A binder for this site on death-associated inhibitor of apoptosis 1-like, from Anneissia japonica, faces a mixed chemical problem. Loops bearing aromatic rings and glycines lie beside acidic and basic side chains, so nonpolar surface has to be covered without stranding polar groups. All structures and binding effects described here come from computation, not measurement.

Target: MQKEIMQRTATFPKFEDEEDRVKTFRYWPHDRPDGRSMSEAGFFYGGFEDNARCFFCGRSLCQWEPDDLPLSEHAEHGSSCLWLRRKTKETLISKIYFASEFGFDSDVIAKVVSDHLEKKGQVFSLTNE

Starting 63-residue minibinder: SEEEARMLAAARPGALSPEEKAAFREYARRNYGYKPEENGRELNFDLDELQEDFVRWYLAQAQ

The two are predicted to dock like this:
Amino acid sequence: MQKEIMQRTATFPKFEDEEDRVKTFRYWPHDRPDGRSMSEAGFFYGGFEDNARCFFCGRSLCQWEPDDLPLSEHAEHGSSCLWLRRKTKETLISKIYFASEFGFDSDVIAKVVSDHLEKKGQVFSLTNE
Amino acid sequence: SEEEARMLAAARPGALSPEEKAAFREYARRNYGYKPEENGRELNFDLDELQEDFVRWYLAQAQ
Repeated sequence: MQKEIMQRTATFPKFEDEEDRVKTFRYWPHDRPDGRSMSEAGFFYGGFEDNARCFFCGRSLCQWEPDDLPLSEHAEHGSSCLWLRRKTKETLISKIYFASEFGFDSDVIAKVVSDHLEKKGQVFSLTNE
Repeated sequence: SEEEARMLAAARPGALSPEEKAAFREYARRNYGYKPEENGRELNFDLDELQEDFVRWYLAQAQ
């Protein structure tokens, strides 16, 4: 067991609902990132300075800057968070599903995406389309 | 007590008043060596432990 152990249950289950997390940012000290964007990235606010914590992995981050993107900061500082990985995967699946609604076959979509990523193999990114 | 339960709930869901947040910061400075100007993106102490200690201390001062 040399790899980091991935949590399968939330550290703070009472904040699993995004709207419950939004409520914790009432006295959040920043205009940006705002409480909703923080909550969408899994964070809730416990009231100490500008520390925000992920409800699932429990990671705490502070010293937020106005141009920080909460989901990106979460990924950079908590890459082993299973909730974050699922959220990222769900976004990709939603894009594939949206494409299939426009008549593209799912097998064709998967092949085109796979071929595209392989040809660009040095760069991994999820596009917002 | 009901006041203790309110403070514990407030500390956990981030409902602390500005006055309580200021007391929290000062408690962390005095007892956990918190220095906001030297702190990184992550605290170097256990935030859960700090919050429990602060709430107990704060409520004891009210008596």

Mutations refer to the binder, and the starting design serves as the initial running best.

## Candidate 1: A11Q and N39S

A11, in helix 1, grazes target G46, while the backbone of loop residue N39 hydrogen-bonds to target Q63. Incorporating A11Q and N39S is predicted to reduce affinity. No reliable bound arrangement emerges, and neither mutation can be blamed individually.

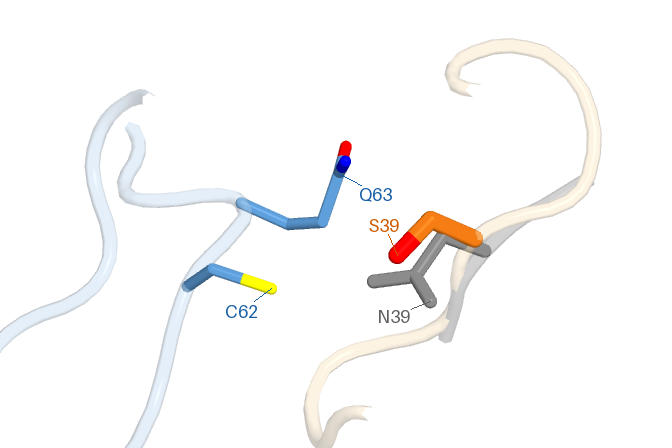
N39S near target C62 and Q63, with the old side chain gray, the new one orange and target residues blue. Only one of the repeated predictions is pictured each time, with dashes for its possible hydrogen bonds; some don't hold up in repeat predictions, and the text doesn't count them.

## Candidate 2: F24Q

F24, in helix 2, rests against target G47 and F48. Were the binder to take on F24Q, the expected result would be improved binding. Q24 retains only F48, while binder G14 loses its backbone hydrogen bond to target Y45 and binder L47 leaves target R53. These losses do not explain the gain, though a flexible chain may fit here more easily than a ring. F24Q is carried forward.

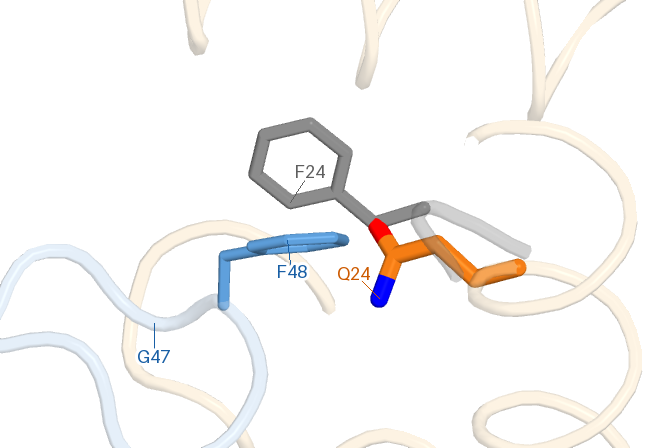
F24Q beside target G47 and F48.

## Candidate 3: Y34W

Loop residue Y34 lies against target F48 and E49. For Y34W, the predicted call is reduced binding. The complex cannot be modelled with confidence, perhaps because the larger indole fits poorly in a space suited to tyrosine.

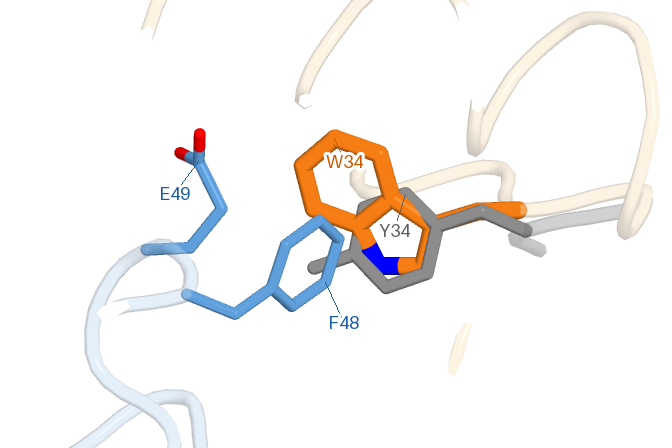
Y34W beside target F48 and E49.

## Candidate 4: P13T

P13, in helix 1, now only brushes target Y27, Y45 and G47. With P13T, the design is likely a far better binder than the running best. T13 adds faint contacts with target T24 and G46; binder R41 gains target Q63, and binder L50 loses target F48. Such small shifts hardly account for the effect, but removing proline's backbone constraint may let the helix settle more favorably. P13T is kept.

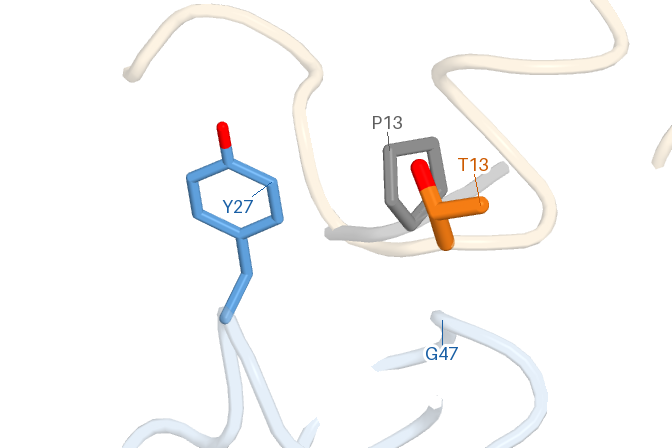
P13T near target Y27 and G47.

## Candidate 5: K21I

K21, in helix 2, makes only glancing contact with target E49 in the running best. The K21I change seems, in the model, to hurt greatly. I21 has no persistent target partner, and binder R41 loses target Q63. Lost attraction to the acidic E49 may contribute, although the contacts alone do not explain so large a drop.

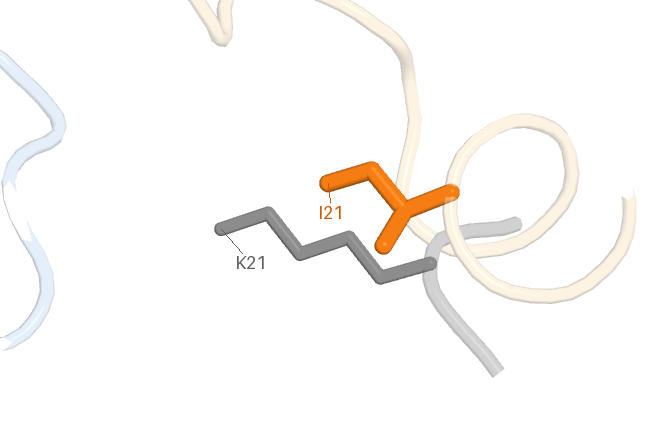
K21I, with no target residue close enough to be drawn.

## Candidate 6: A11R and A28E

A11 skims target G46 and G47, and A28, in helix 2, sits against target F48. Adding A11R and A28E should, by prediction, make binding much weaker. The binder finds no dependable placement. Either long, charged side chain could crowd a space that accommodates a methyl group, but their effects are not separated.

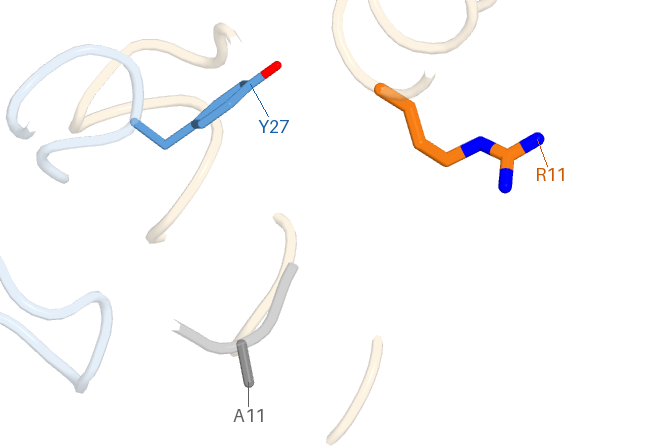
A11R near target Y27, with the variant laid onto the earlier design's pose.

## Candidate 7: A15G

Loop residue A15 leans on target Y27. Incorporating A15G is expected to reduce affinity. G15 scarcely reaches the ring; elsewhere, binder L50 regains target F48 and binder R41 loses target Q63. Deleting the methyl group probably sacrifices a useful nonpolar contact and loosens the loop.

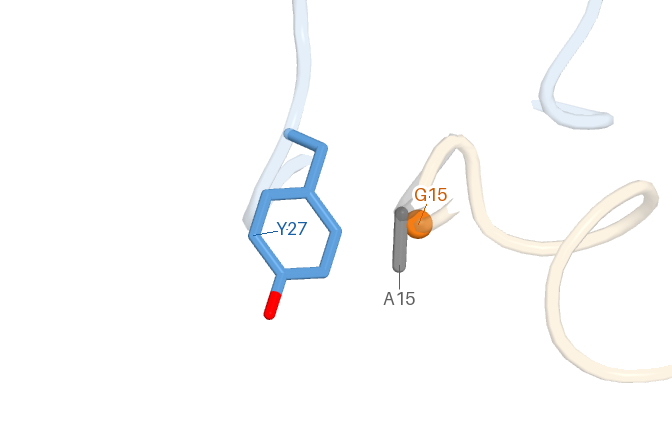
A15G beside target Y27.

## Candidate 8: L43I

Loop residue L43 contacts target F48 and N51, and its backbone hydrogen-bonds to target S60. Were the binder to take on L43I, predicted binding would be about the same. I43 lies against N51 and S60 but gives up F48 and the hydrogen bond. New contacts from binder P36 to target Q63 and binder L50 to target F48 may compensate. L43 is retained.

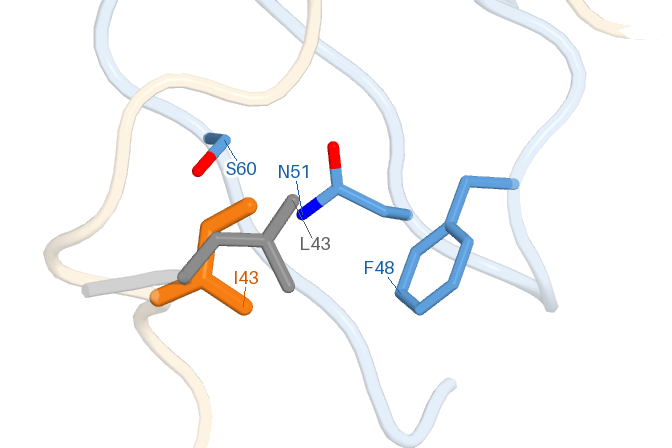
L43I among target F48, N51 and S60.

## Candidate 9: Q24M and L47E

Q24 and the helix 3 residue L47 both rest on target F48. For Q24M with L47E, the computed call is enhanced binding. M24 stays on F48. E47 lies against target G46, F48 and R53, hydrogen-bonds to N51 and the backbone of G47 and F48, and forms a salt bridge with R53. Binder L50 recovers target F48, while binder R41 releases target Q63. The carboxylate appears well matched to these polar groups, and methionine to the ring, but neither earns sole credit. Both are carried forward.

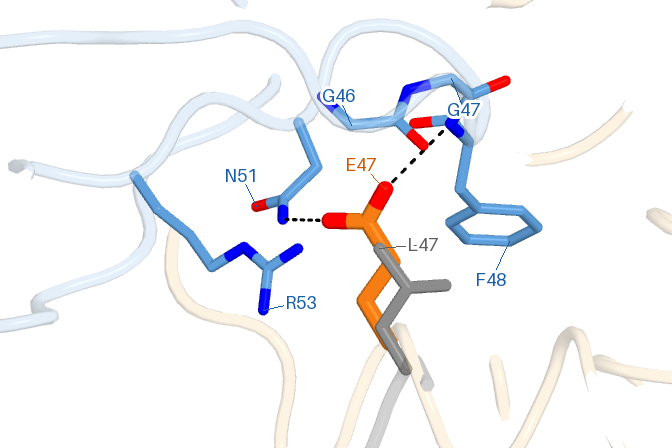
L47E among target G46, G47, F48, N51 and R53.

## Candidate 10: Y34F and R41E

Y34 covers target F48 and E49. Loop residue R41 touches target L61, hydrogen-bonds to the C62 backbone, and forms salt bridges with D68 and E73. With Y34F and R41E, the design is predicted to be a far poorer binder than the running best. No trustworthy complex results. Placing a carboxylate beside acidic residues plausibly causes repulsion, though loss of the tyrosine hydroxyl may also matter.

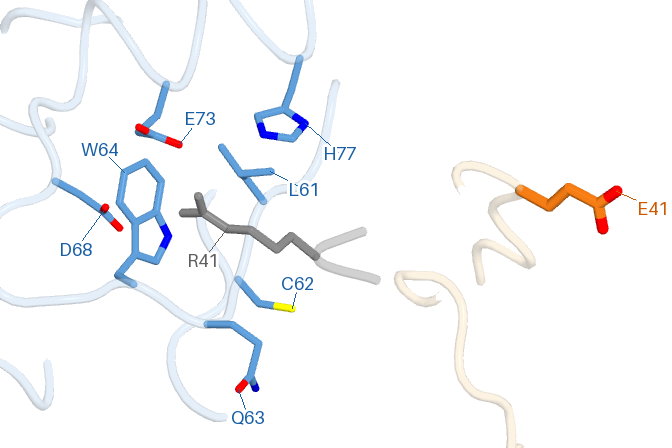
R41E near target L61, C62, D68 and E73, with the variant laid onto the earlier design's pose.

## Candidate 11: Y34M

Y34 again starts against target F48 and E49. The Y34M change seems to hurt modelled binding severely. The binder's position becomes uncertain. Since tryptophan also fares poorly, the site probably favors tyrosine's particular shape or hydroxyl over hydrophobic bulk in general.

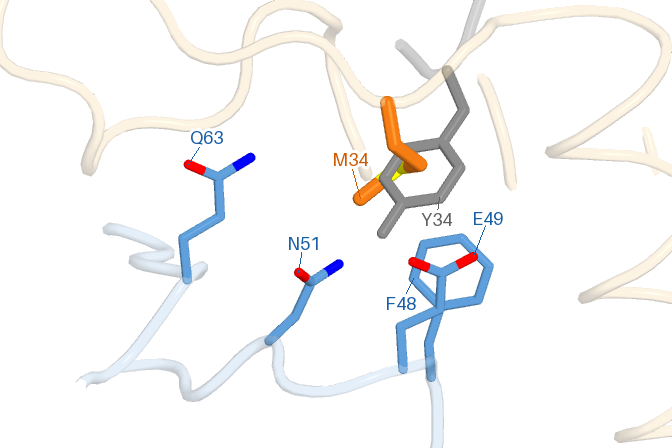
Y34M near target F48, E49, N51 and Q63.

## Candidate 12: R12K

R12, in helix 1, lightly touches target Y45, G46 and G47. Adding R12K should leave computed binding essentially no different. K12 keeps the same marginal contacts and positive charge, suggesting that the guanidinium group has no special role. R12 stays.

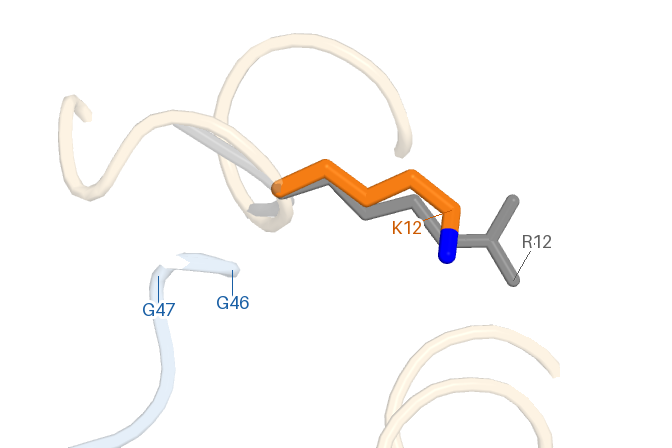
R12K near target G46 and G47.

## Candidate 13: A11V and R41D

A11 borders target G46 and G47, while R41 engages target L61, C62, D68 and E73. Incorporating A11V and R41D is predicted to reduce affinity sharply. No convincing bound geometry is found. Charge reversal beside D68 and E73 is again a plausible cause, but a branched valine close to the glycines could also be responsible.

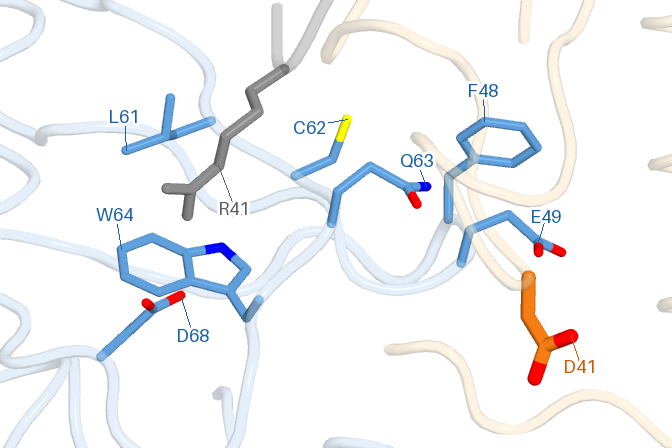
R41D near target L61, C62, Q63 and D68, with the variant laid onto the earlier design's pose.

## Candidate 14: E47M

E47 bonds to target N51, R53 and the backbone of G47 and F48. Were the binder to take on E47M, the modelled result would be a loss of binding. M47 still lies against target G46, F48 and R53, but the hydrogen bonds and salt bridge vanish. This isolated change suggests that the carboxylate contributes beyond filling space.

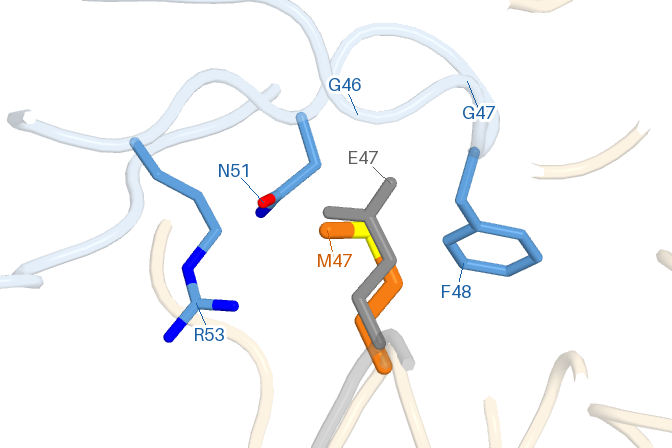
E47M among target G46, G47, F48, N51 and R53.

## Candidate 15: E4R

E4, in helix 1, has no lasting contact with the target. For E4R, the predicted call is no appreciable effect on binding. R4 likewise stays clear, which probably explains why reversing the charge is tolerated. E4 is retained.

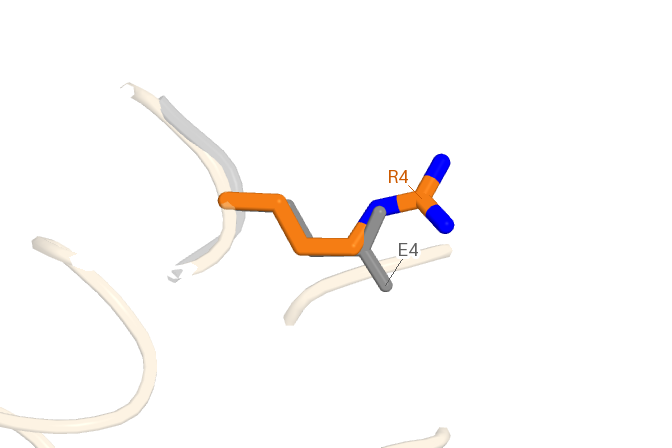
E4R, with no target residue near enough to be drawn.

## Candidate 16: P36N

Loop residue P36 just reaches target Q63. With P36N, the prediction is a far poorer binder than the running best. N36 gains a backbone hydrogen bond to Q63, so the contacts do not explain the decline. Proline may help hold this loop in a shape that fits the target.

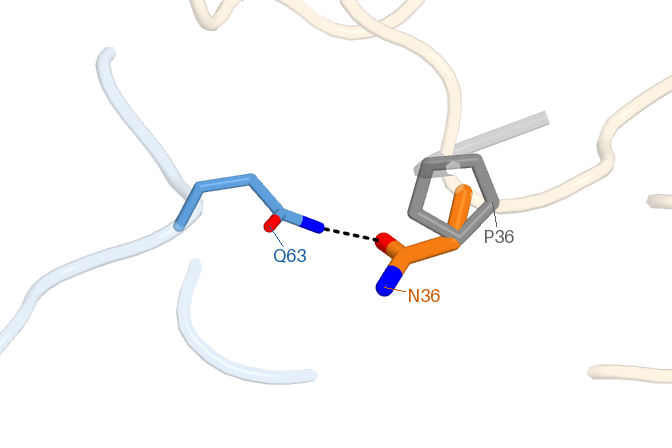
P36N beside target Q63.

## Candidate 17: Q51N

Q51, in helix 3, hydrogen-bonds to the backbone of target G46. The Q51N change seems to hurt predicted binding badly. Binder N51 merely grazes G46, and binder E47 loses its hydrogen bond to the target G47 backbone and its close packing with R53. The shorter amide apparently cannot span the gap, and the neighboring network suffers with it.

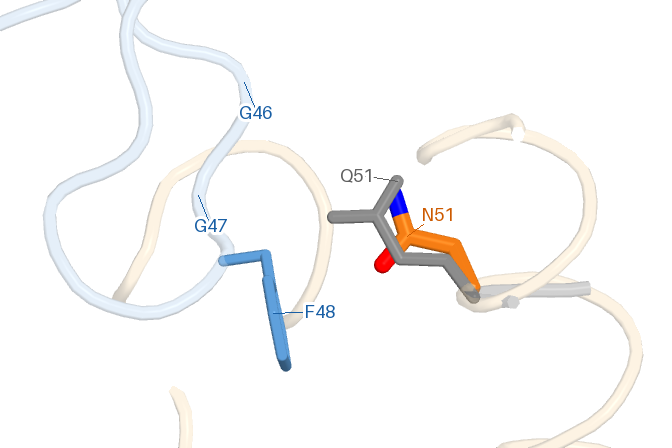
Q51N near target G46, G47 and F48.

## What the target wants

The overall best is candidate 9, which differs from the start by P13T, F24M and L47E. It is predicted to bind far better than the starting design, with a confidently modelled interface.

Final sequence: SEEEARMLAAARTGALSPEEKAAMREYARRNYGYKPEENGRELNFDEDELQEDFVRWYLAQAQ

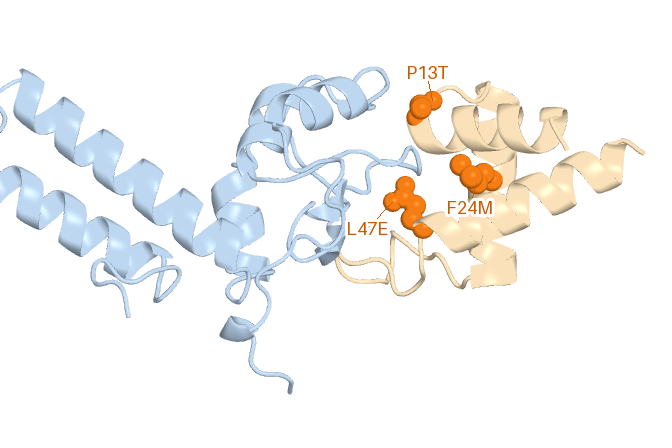
The final complex, with the target pale blue, the binder pale orange and side chains that differ from the start as orange spheres.

The predictions favor enclosing target F48 with largely nonpolar side chains: binder M24, A28, Y34, L43, F45 and L50. Position 34 prefers tyrosine to tryptophan or methionine, whereas position 43 tolerates isoleucine. Alanine at 15 supplies a small contact with target Y27.

Around that core, the predictions favor polar groups of suitable charge and reach. Binder E47 meets target N51, R53 and nearby backbone, and binder Q51 reaches the target G46 backbone. Binder R41 complements target D68 and E73, although it is never mutated alone. Binder R25, E42 and D48, all untested, pair with target E49, R59 and R53, respectively.

Lightly contacting positions also matter, with threonine favored over proline at 13, lysine over isoleucine at 21, and proline over asparagine at 36. The predictions argue against glycine at 15, a nonpolar residue at 47 and a shorter amide at 51. On the weaker evidence of paired mutations, they also discourage acids at 28 or 41 and larger side chains at 11.